The target was RNA polymerase sigma-70 region 2 domain-containing protein from Sphingobacteriia, possibly a single domain of it.

Target sequence: MKEFEKYTDGEVIQKVVKGETKLFEIIIRRYNPFLYKIGRSYNYKHEDTQDLMQDTFIDVFIGLPKFENRSTLKTWIIKIMLNNCYKMQQKWSAKV

Starting nanobody (binder), numbered sequentially along the chain: QVKLQQSGGGLVQPGGSLRLSCAASESISNLLVAGWYRQAPGNQRELVATIFLEFRITYADSVKGRFTISRDNAKNTVYLQMNNLEPGDTAVYYCNLRLLGRGGESEDYWGQGTQVTVSS

All structures and outcomes described here were computational predictions, and none was verified experimentally.

Mutant 1 combined L32F, T50V and F52L and scored below the parent, the starting nanobody. In the parent, binder Leu32 lay against target Phe61 and Ile62, Thr50 hydrogen-bonded to target Gln54, and Phe52 covered target Phe24, Ile28, Phe57 and Ile58. Valine cannot form that hydrogen bond, but the mutant could not be placed reliably, and no single edit could be blamed.

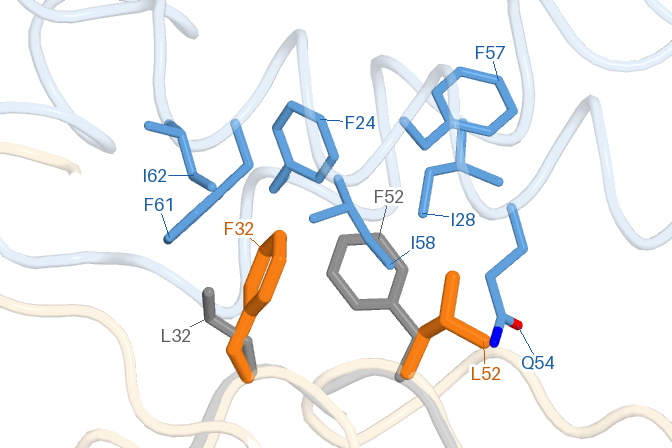
F52L and L32F, laid onto the parent's pose near target Phe24, Ile58 and Phe61, with old side chains gray, new ones orange and target residues blue. Each close-up shows one of several predicted models, with close polar atoms joined by dashes; the text goes by what most predictions agree on, which may be fewer bonds.

Mutant 2, with L32T alone, was predicted to bind worse. Its pose was uncertain, but the small, polar threonine was probably a poor replacement for leucine against the hydrophobic target residues Phe61 and Ile62.

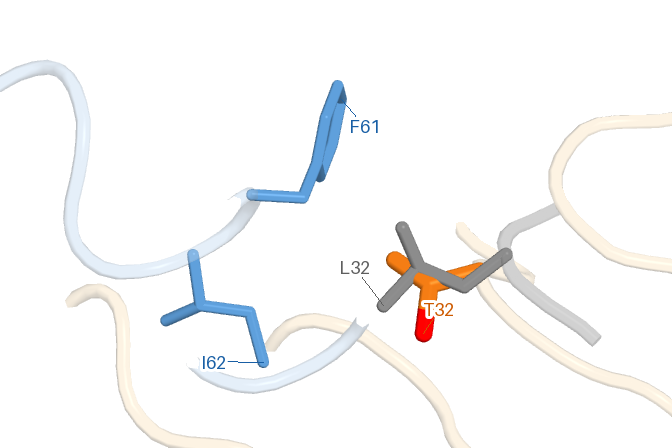
L32T beside target Phe61 and Ile62.

R56H, L100K and G104E together made mutant 3 superior by the score. Binder Arg56 had hydrogen-bonded to target Asn32 and Gln50, whereas His56 rested on target Ile28. In CDR3, Glu104 turned a glancing contact with target Ile62 into a firm one, and Lys100 had no stable partner. An unfavorable approach of binder Asp61 to target Glu47 also disappeared. The contributions could not be separated, and this mutant became the parent.

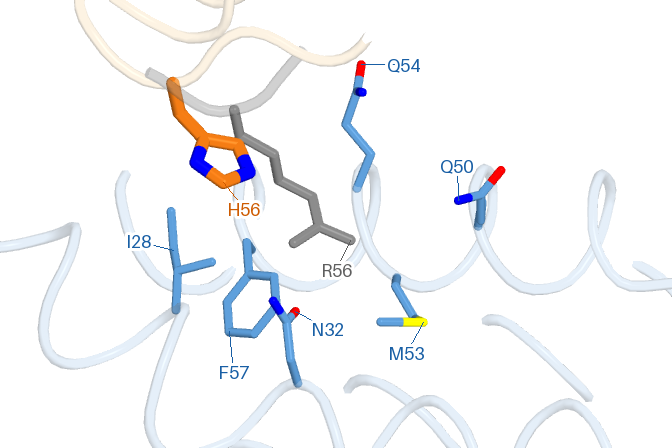
R56H with target Ile28, Asn32 and Gln50.

Mutant 4 carried R98P and E104Y and scored far below the parent. Binder Arg98 had contacted target Ile58, and Glu104 target Ile62; no dependable pose emerged after the edits. Proline removes a long, charged side chain and constrains the backbone, either of which might have disturbed CDR3, although the tyrosine could also have contributed.

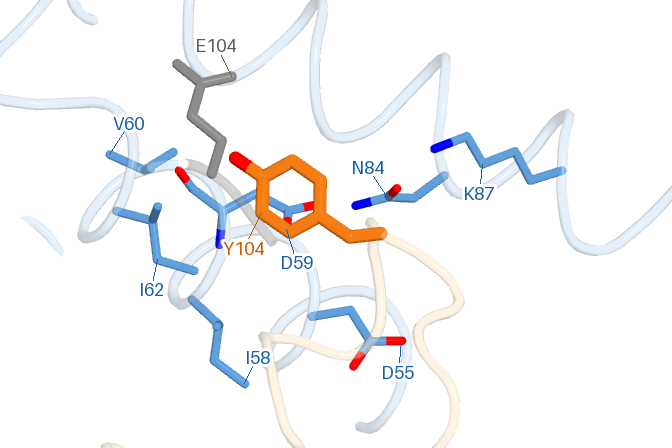
E104Y, laid onto the parent's pose near target Ile58, Asp59 and Ile62.

The pair L32A and F55Y, in mutant 5, was predicted to be damaging. Alanine shortened the binder side chain facing target Phe61 and Ile62, while tyrosine added a hydroxyl to the ring that had met target Thr21, Lys22 and Glu25. The pose was unresolved, but the result agreed with mutant 2 in suggesting a need for leucine at position 32.

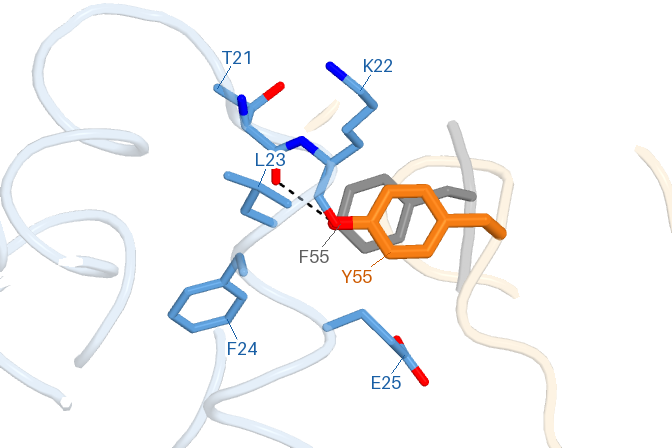
F55Y near target Thr21, Lys22 and Glu25.

In mutant 6, T50Y and S106Y were predicted to be tolerated, with little change in score. Binder Tyr50 still touched target Gln54 but lacked the threonine's hydrogen bond, and Tyr106 met target Ile62 more fully than serine had. A loss and a gain may have cancelled. The parent was retained.

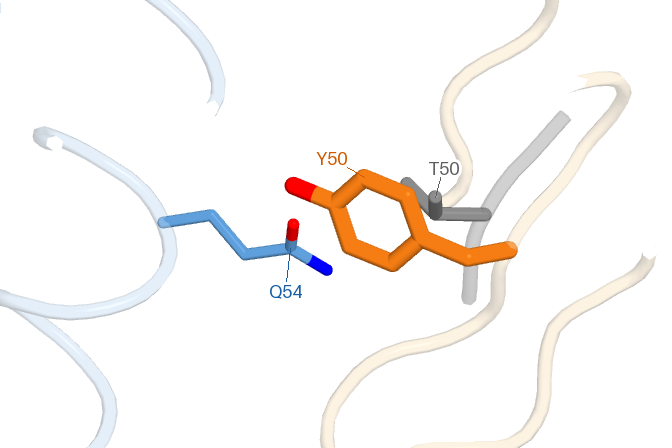
T50Y beside target Gln54.

Mutant 7, bearing V33I and F52Y, was inferior by the score. Binder Val33 had contacted target Ile58, and Phe52 had sat among target Phe24, Ile28, Phe57, Ile58 and Phe61. A hydroxyl could be costly in such nonpolar surroundings, but without a reliable pose this remained conjecture.

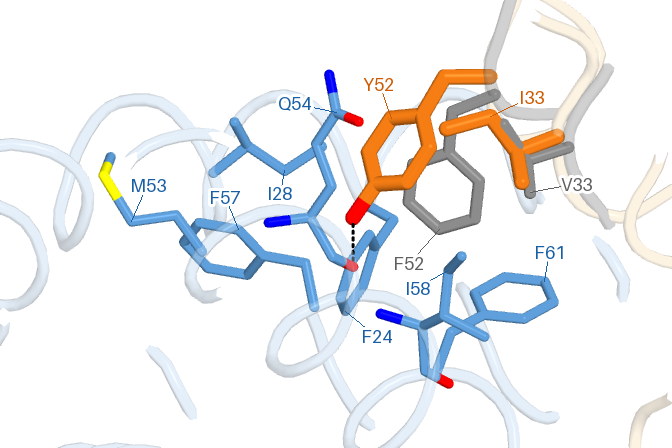
F52Y and V33I among target Phe24, Ile28, Phe57 and Ile58.

With F52W, R98Y and E104V, mutant 8 was predicted to bind far worse. The edits enlarged the binder ring on the hydrophobic patch and removed the charged side chains next to target Ile58 and Ile62. No trustworthy pose was found. As in mutant 4, a large drop accompanied replacement of both Arg98 and Glu104.

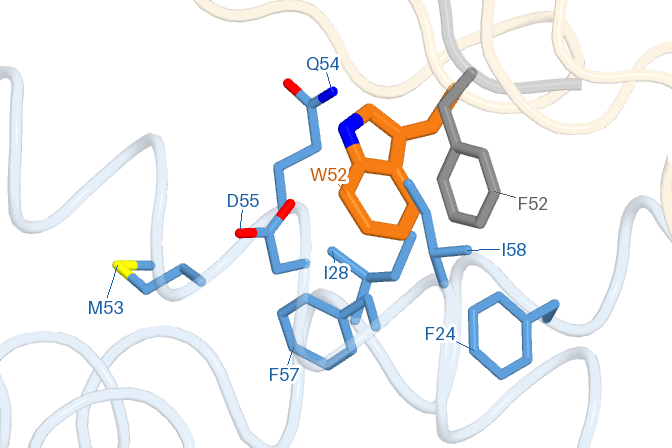
F52W near target Phe24, Ile28, Phe57 and Ile58.

V33L and S106A were jointly predicted to be advantageous in mutant 9. Binder Leu33 kept the valine's contact with target Ile58 and also reached target Gln54, while Ala106 only grazed target Ile58 and Ile62. Binder Glu104 shifted from target Ile62 to a salt bridge with target Lys66. The longer reach and the charge pairing may both have helped. This mutant became the parent.

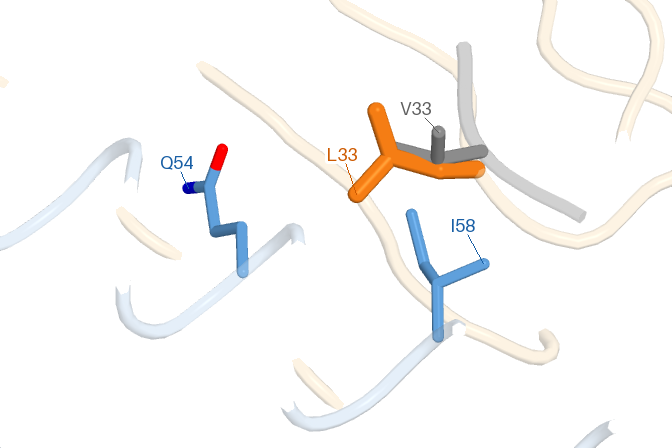
V33L with target Gln54 and Ile58.

Mutant 10 contained only R98P and scored far below its new parent. Binder Arg98 had formed a salt bridge with target Asp55 while lying against target Ile58. Proline could supply neither the charge nor the reach, and the pose became uncertain. This edit alone might therefore have accounted for mutant 4.

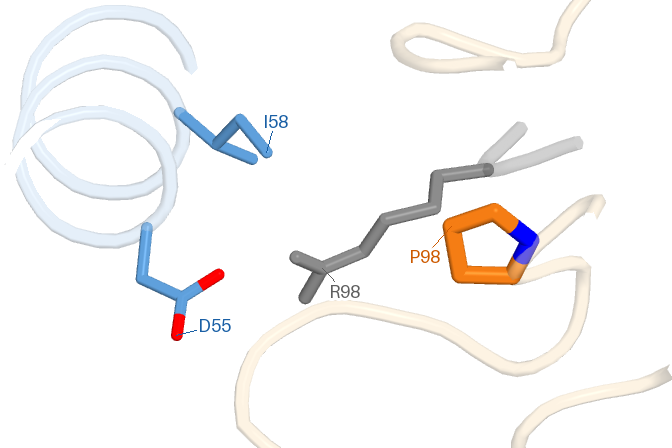
R98P near target Asp55 and Ile58.

L32S, L33D and L53Y left mutant 11 far inferior by the score. The three binder leucines had together covered target Phe24, Gln54, Ile58, Phe61 and Ile62. Polar or charged groups on this largely hydrophobic surface were a plausible cause, although the mutant could not be positioned with confidence.

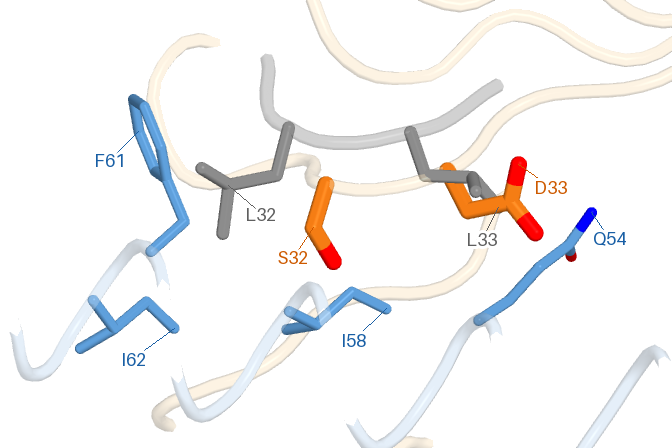
L32S and L33D facing target Gln54, Ile58, Phe61 and Ile62.

The single edit L33T was predicted to be damaging in mutant 12. Binder Thr33 merely brushed target Gln54 and Ile58, both of which leucine had engaged. The position appeared to benefit from a longer nonpolar side chain.

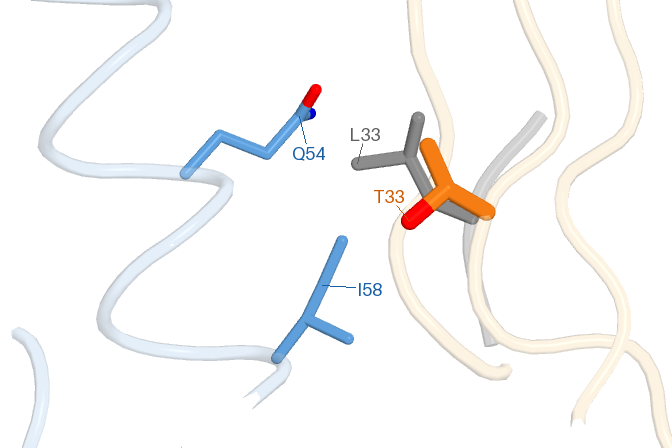
L33T beside target Gln54 and Ile58.

Mutant 13, with L53P and E105W, scored below the parent. Binder Pro53 kept the contact with target Phe61 but lost target Phe24, and nearby Phe55 drew away from target Glu25. Trp105 gained contacts with target Asp59 and Ile62, and Phe52 with target Phe61, but these apparently did not offset the losses in CDR2.

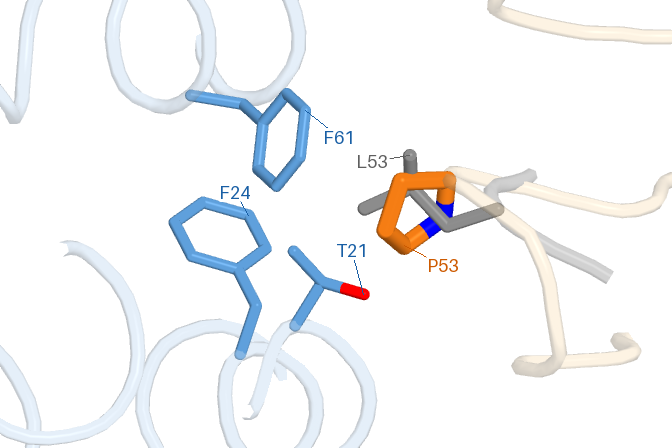
L53P with target Phe24 and Phe61.

G103E and E104D left the score of mutant 14 essentially unchanged. Binder Asp104 preserved the salt bridge with target Lys66 and touched target Ile62, whereas Glu103 found no lasting partner. Elsewhere, binder Gln44 gained a hydrogen bond to target Lys45, and Leu33 lost target Gln54. Either acidic residue seemed adequate at position 104, and the parent was kept.

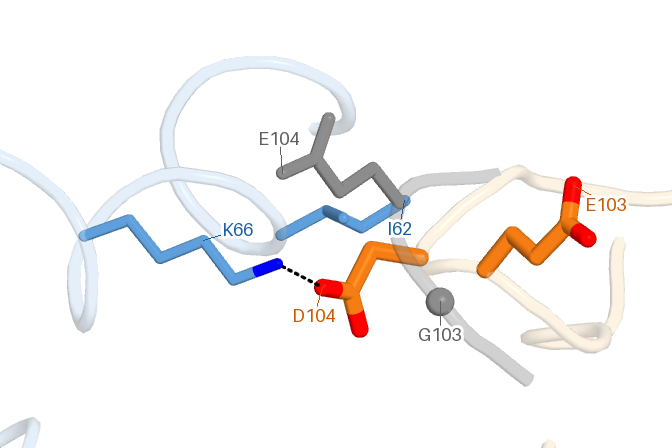
E104D and G103E near target Ile62 and Lys66.

Mutant 15 combined F52L, R98Q and E104G and was predicted to bind worse. Binder Leu52 retained only target Ile58 of the phenylalanine's partners. Gln98 and Gly104 made marginal contacts, and the salt bridges to target Asp55 and Lys66 were gone. New contacts of binder Leu32 with target Ile58 and of Phe55 with target Phe24 evidently did not compensate.

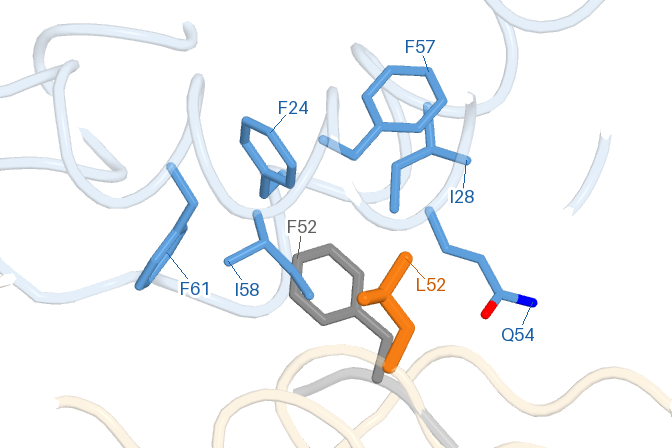
F52L among target Phe24, Ile28, Phe57 and Ile58.

F52L paired with L99Y, in mutant 16, scored above the parent. Binder Leu52 again contacted only target Ile58, while Phe55 gained target Phe24 and Glu104 regained target Ile62. Position 99 had no persistent target contact before or after, so the contacts did not readily explain the gain. The result did suggest that mutant 15 had suffered mainly from losing its salt bridges. Mutant 16 became the parent.

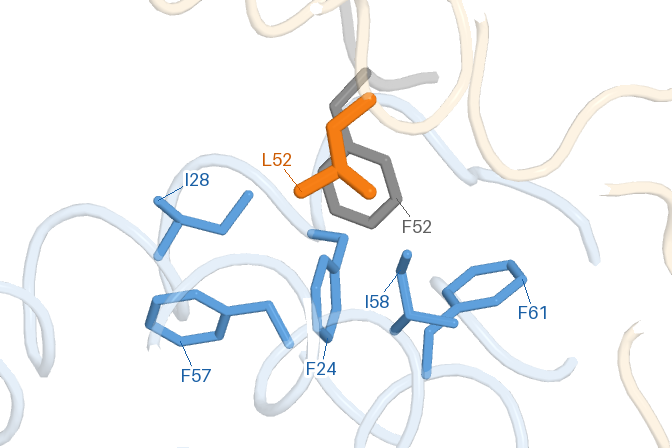
F52L with target Phe24, Ile58 and Phe61.

Mutant 17, carrying L53Y, F55T and Y59S, was predicted to bind far worse. Binder Tyr53 kept the contacts with target Phe24 and Phe61, and Ser59 lost only a faint one with target Gln50. Thr55, however, scarcely reached target Lys22 and Glu25, where phenylalanine had also covered target Thr21 and Phe24. Loss of this ring was the likeliest cause, though binder Glu104 also loosened against target Ile62 and Lys66.

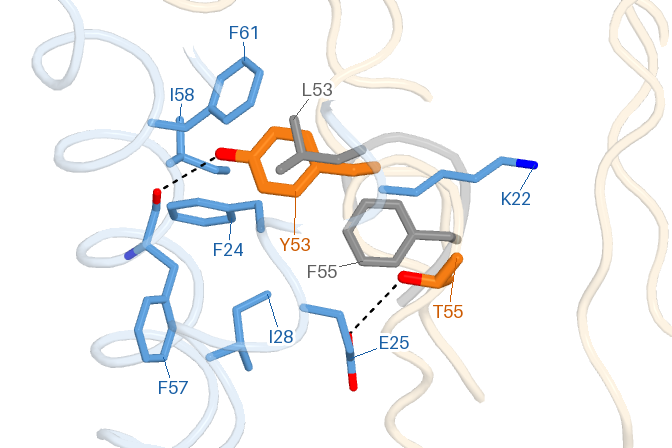
F55T and L53Y near target Lys22, Phe24, Glu25 and Phe61.

H56W alone made mutant 18 superior by the score. Binder His56 had hydrogen-bonded to target Glu25 and touched target Ile28. Tryptophan gave up the hydrogen bond but spread across target Glu25, Ile28 and Arg29, and this broader coverage probably explained the gain. Binder Glu104 lost its close fit against target Ile62 and Lys66 but kept the salt bridge. This mutant became the parent.

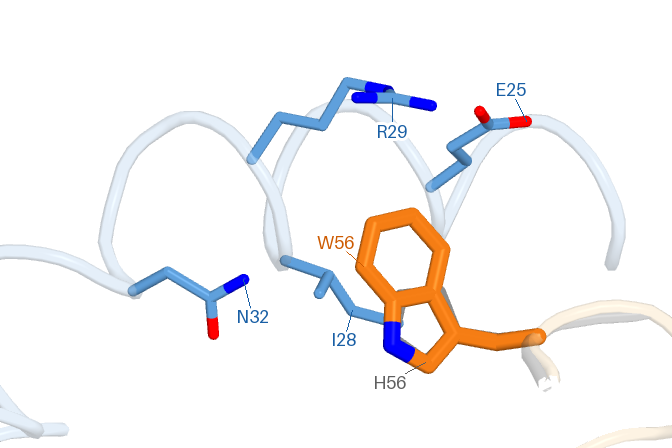
H56W with target Glu25, Ile28 and Arg29.

In mutant 19, F55D and W56Y were predicted to be damaging. Binder Tyr56 kept the tryptophan's partners and added a hydrogen bond to target Asn32. Asp55 formed a salt bridge with target Lys22, but sat near the like-charged target Glu25 and lost target Thr21, Phe24 and Ile28. Binder Glu46 also approached target Glu47. The new polar interactions apparently could not make up for the missing ring and the repulsion.

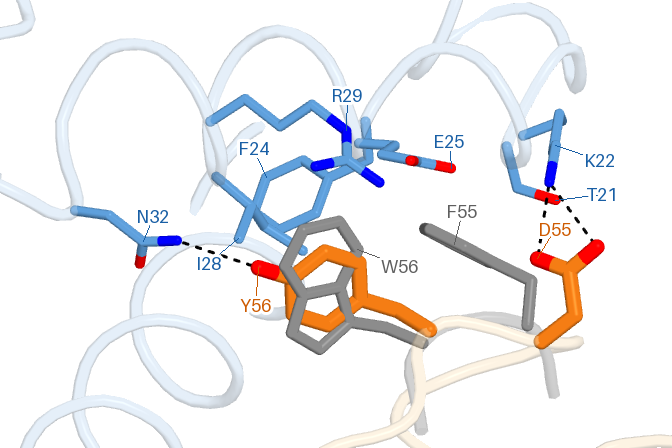
W56Y and F55D near target Lys22, Glu25, Arg29 and Asn32.

The best design overall was mutant 18, which differed from the start by V33L, F52L, R56W, L99Y, L100K, G104E and S106A. It scored far above the starting nanobody, and its interface was predicted with moderate confidence.

Final sequence: QVKLQQSGGGLVQPGGSLRLSCAASESISNLLLAGWYRQAPGNQRELVATILLEFWITYADSVKGRFTISRDNAKNTVYLQMNNLEPGDTAVYYCNLRYKGRGEEAEDYWGQGTQVTVSS

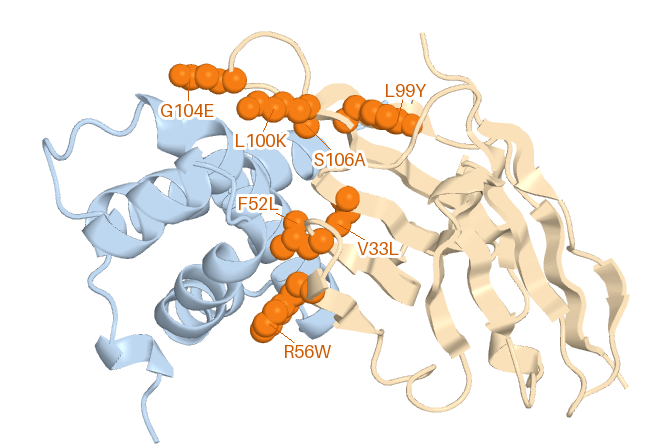
The final complex, with the target pale blue, the binder pale orange and side chains differing from the start as orange spheres.

Overall, the predictions favored nonpolar coverage of target Phe24, Ile28, Ile58, Phe61 and Ile62, supplied by binder leucines at 32, 52 and 53 and large aromatic rings at 55 and 56. Leucine also outscored threonine at binder position 33, although it was not among the main contacts of the final model. Around this patch, the preferred designs paired binder Arg98 with target Asp55 and an acidic residue at 104 with target Lys66. Binder Thr50 hydrogen-bonded to target Gln54 but appeared replaceable.

The clearest edits to avoid, each tested alone, were proline at binder position 98 and threonine at 32 or 33. Evidence from combined edits also weighed against small or acidic residues at 55, rings larger than phenylalanine at 52, proline or tyrosine at 53, and removing both salt bridges at once.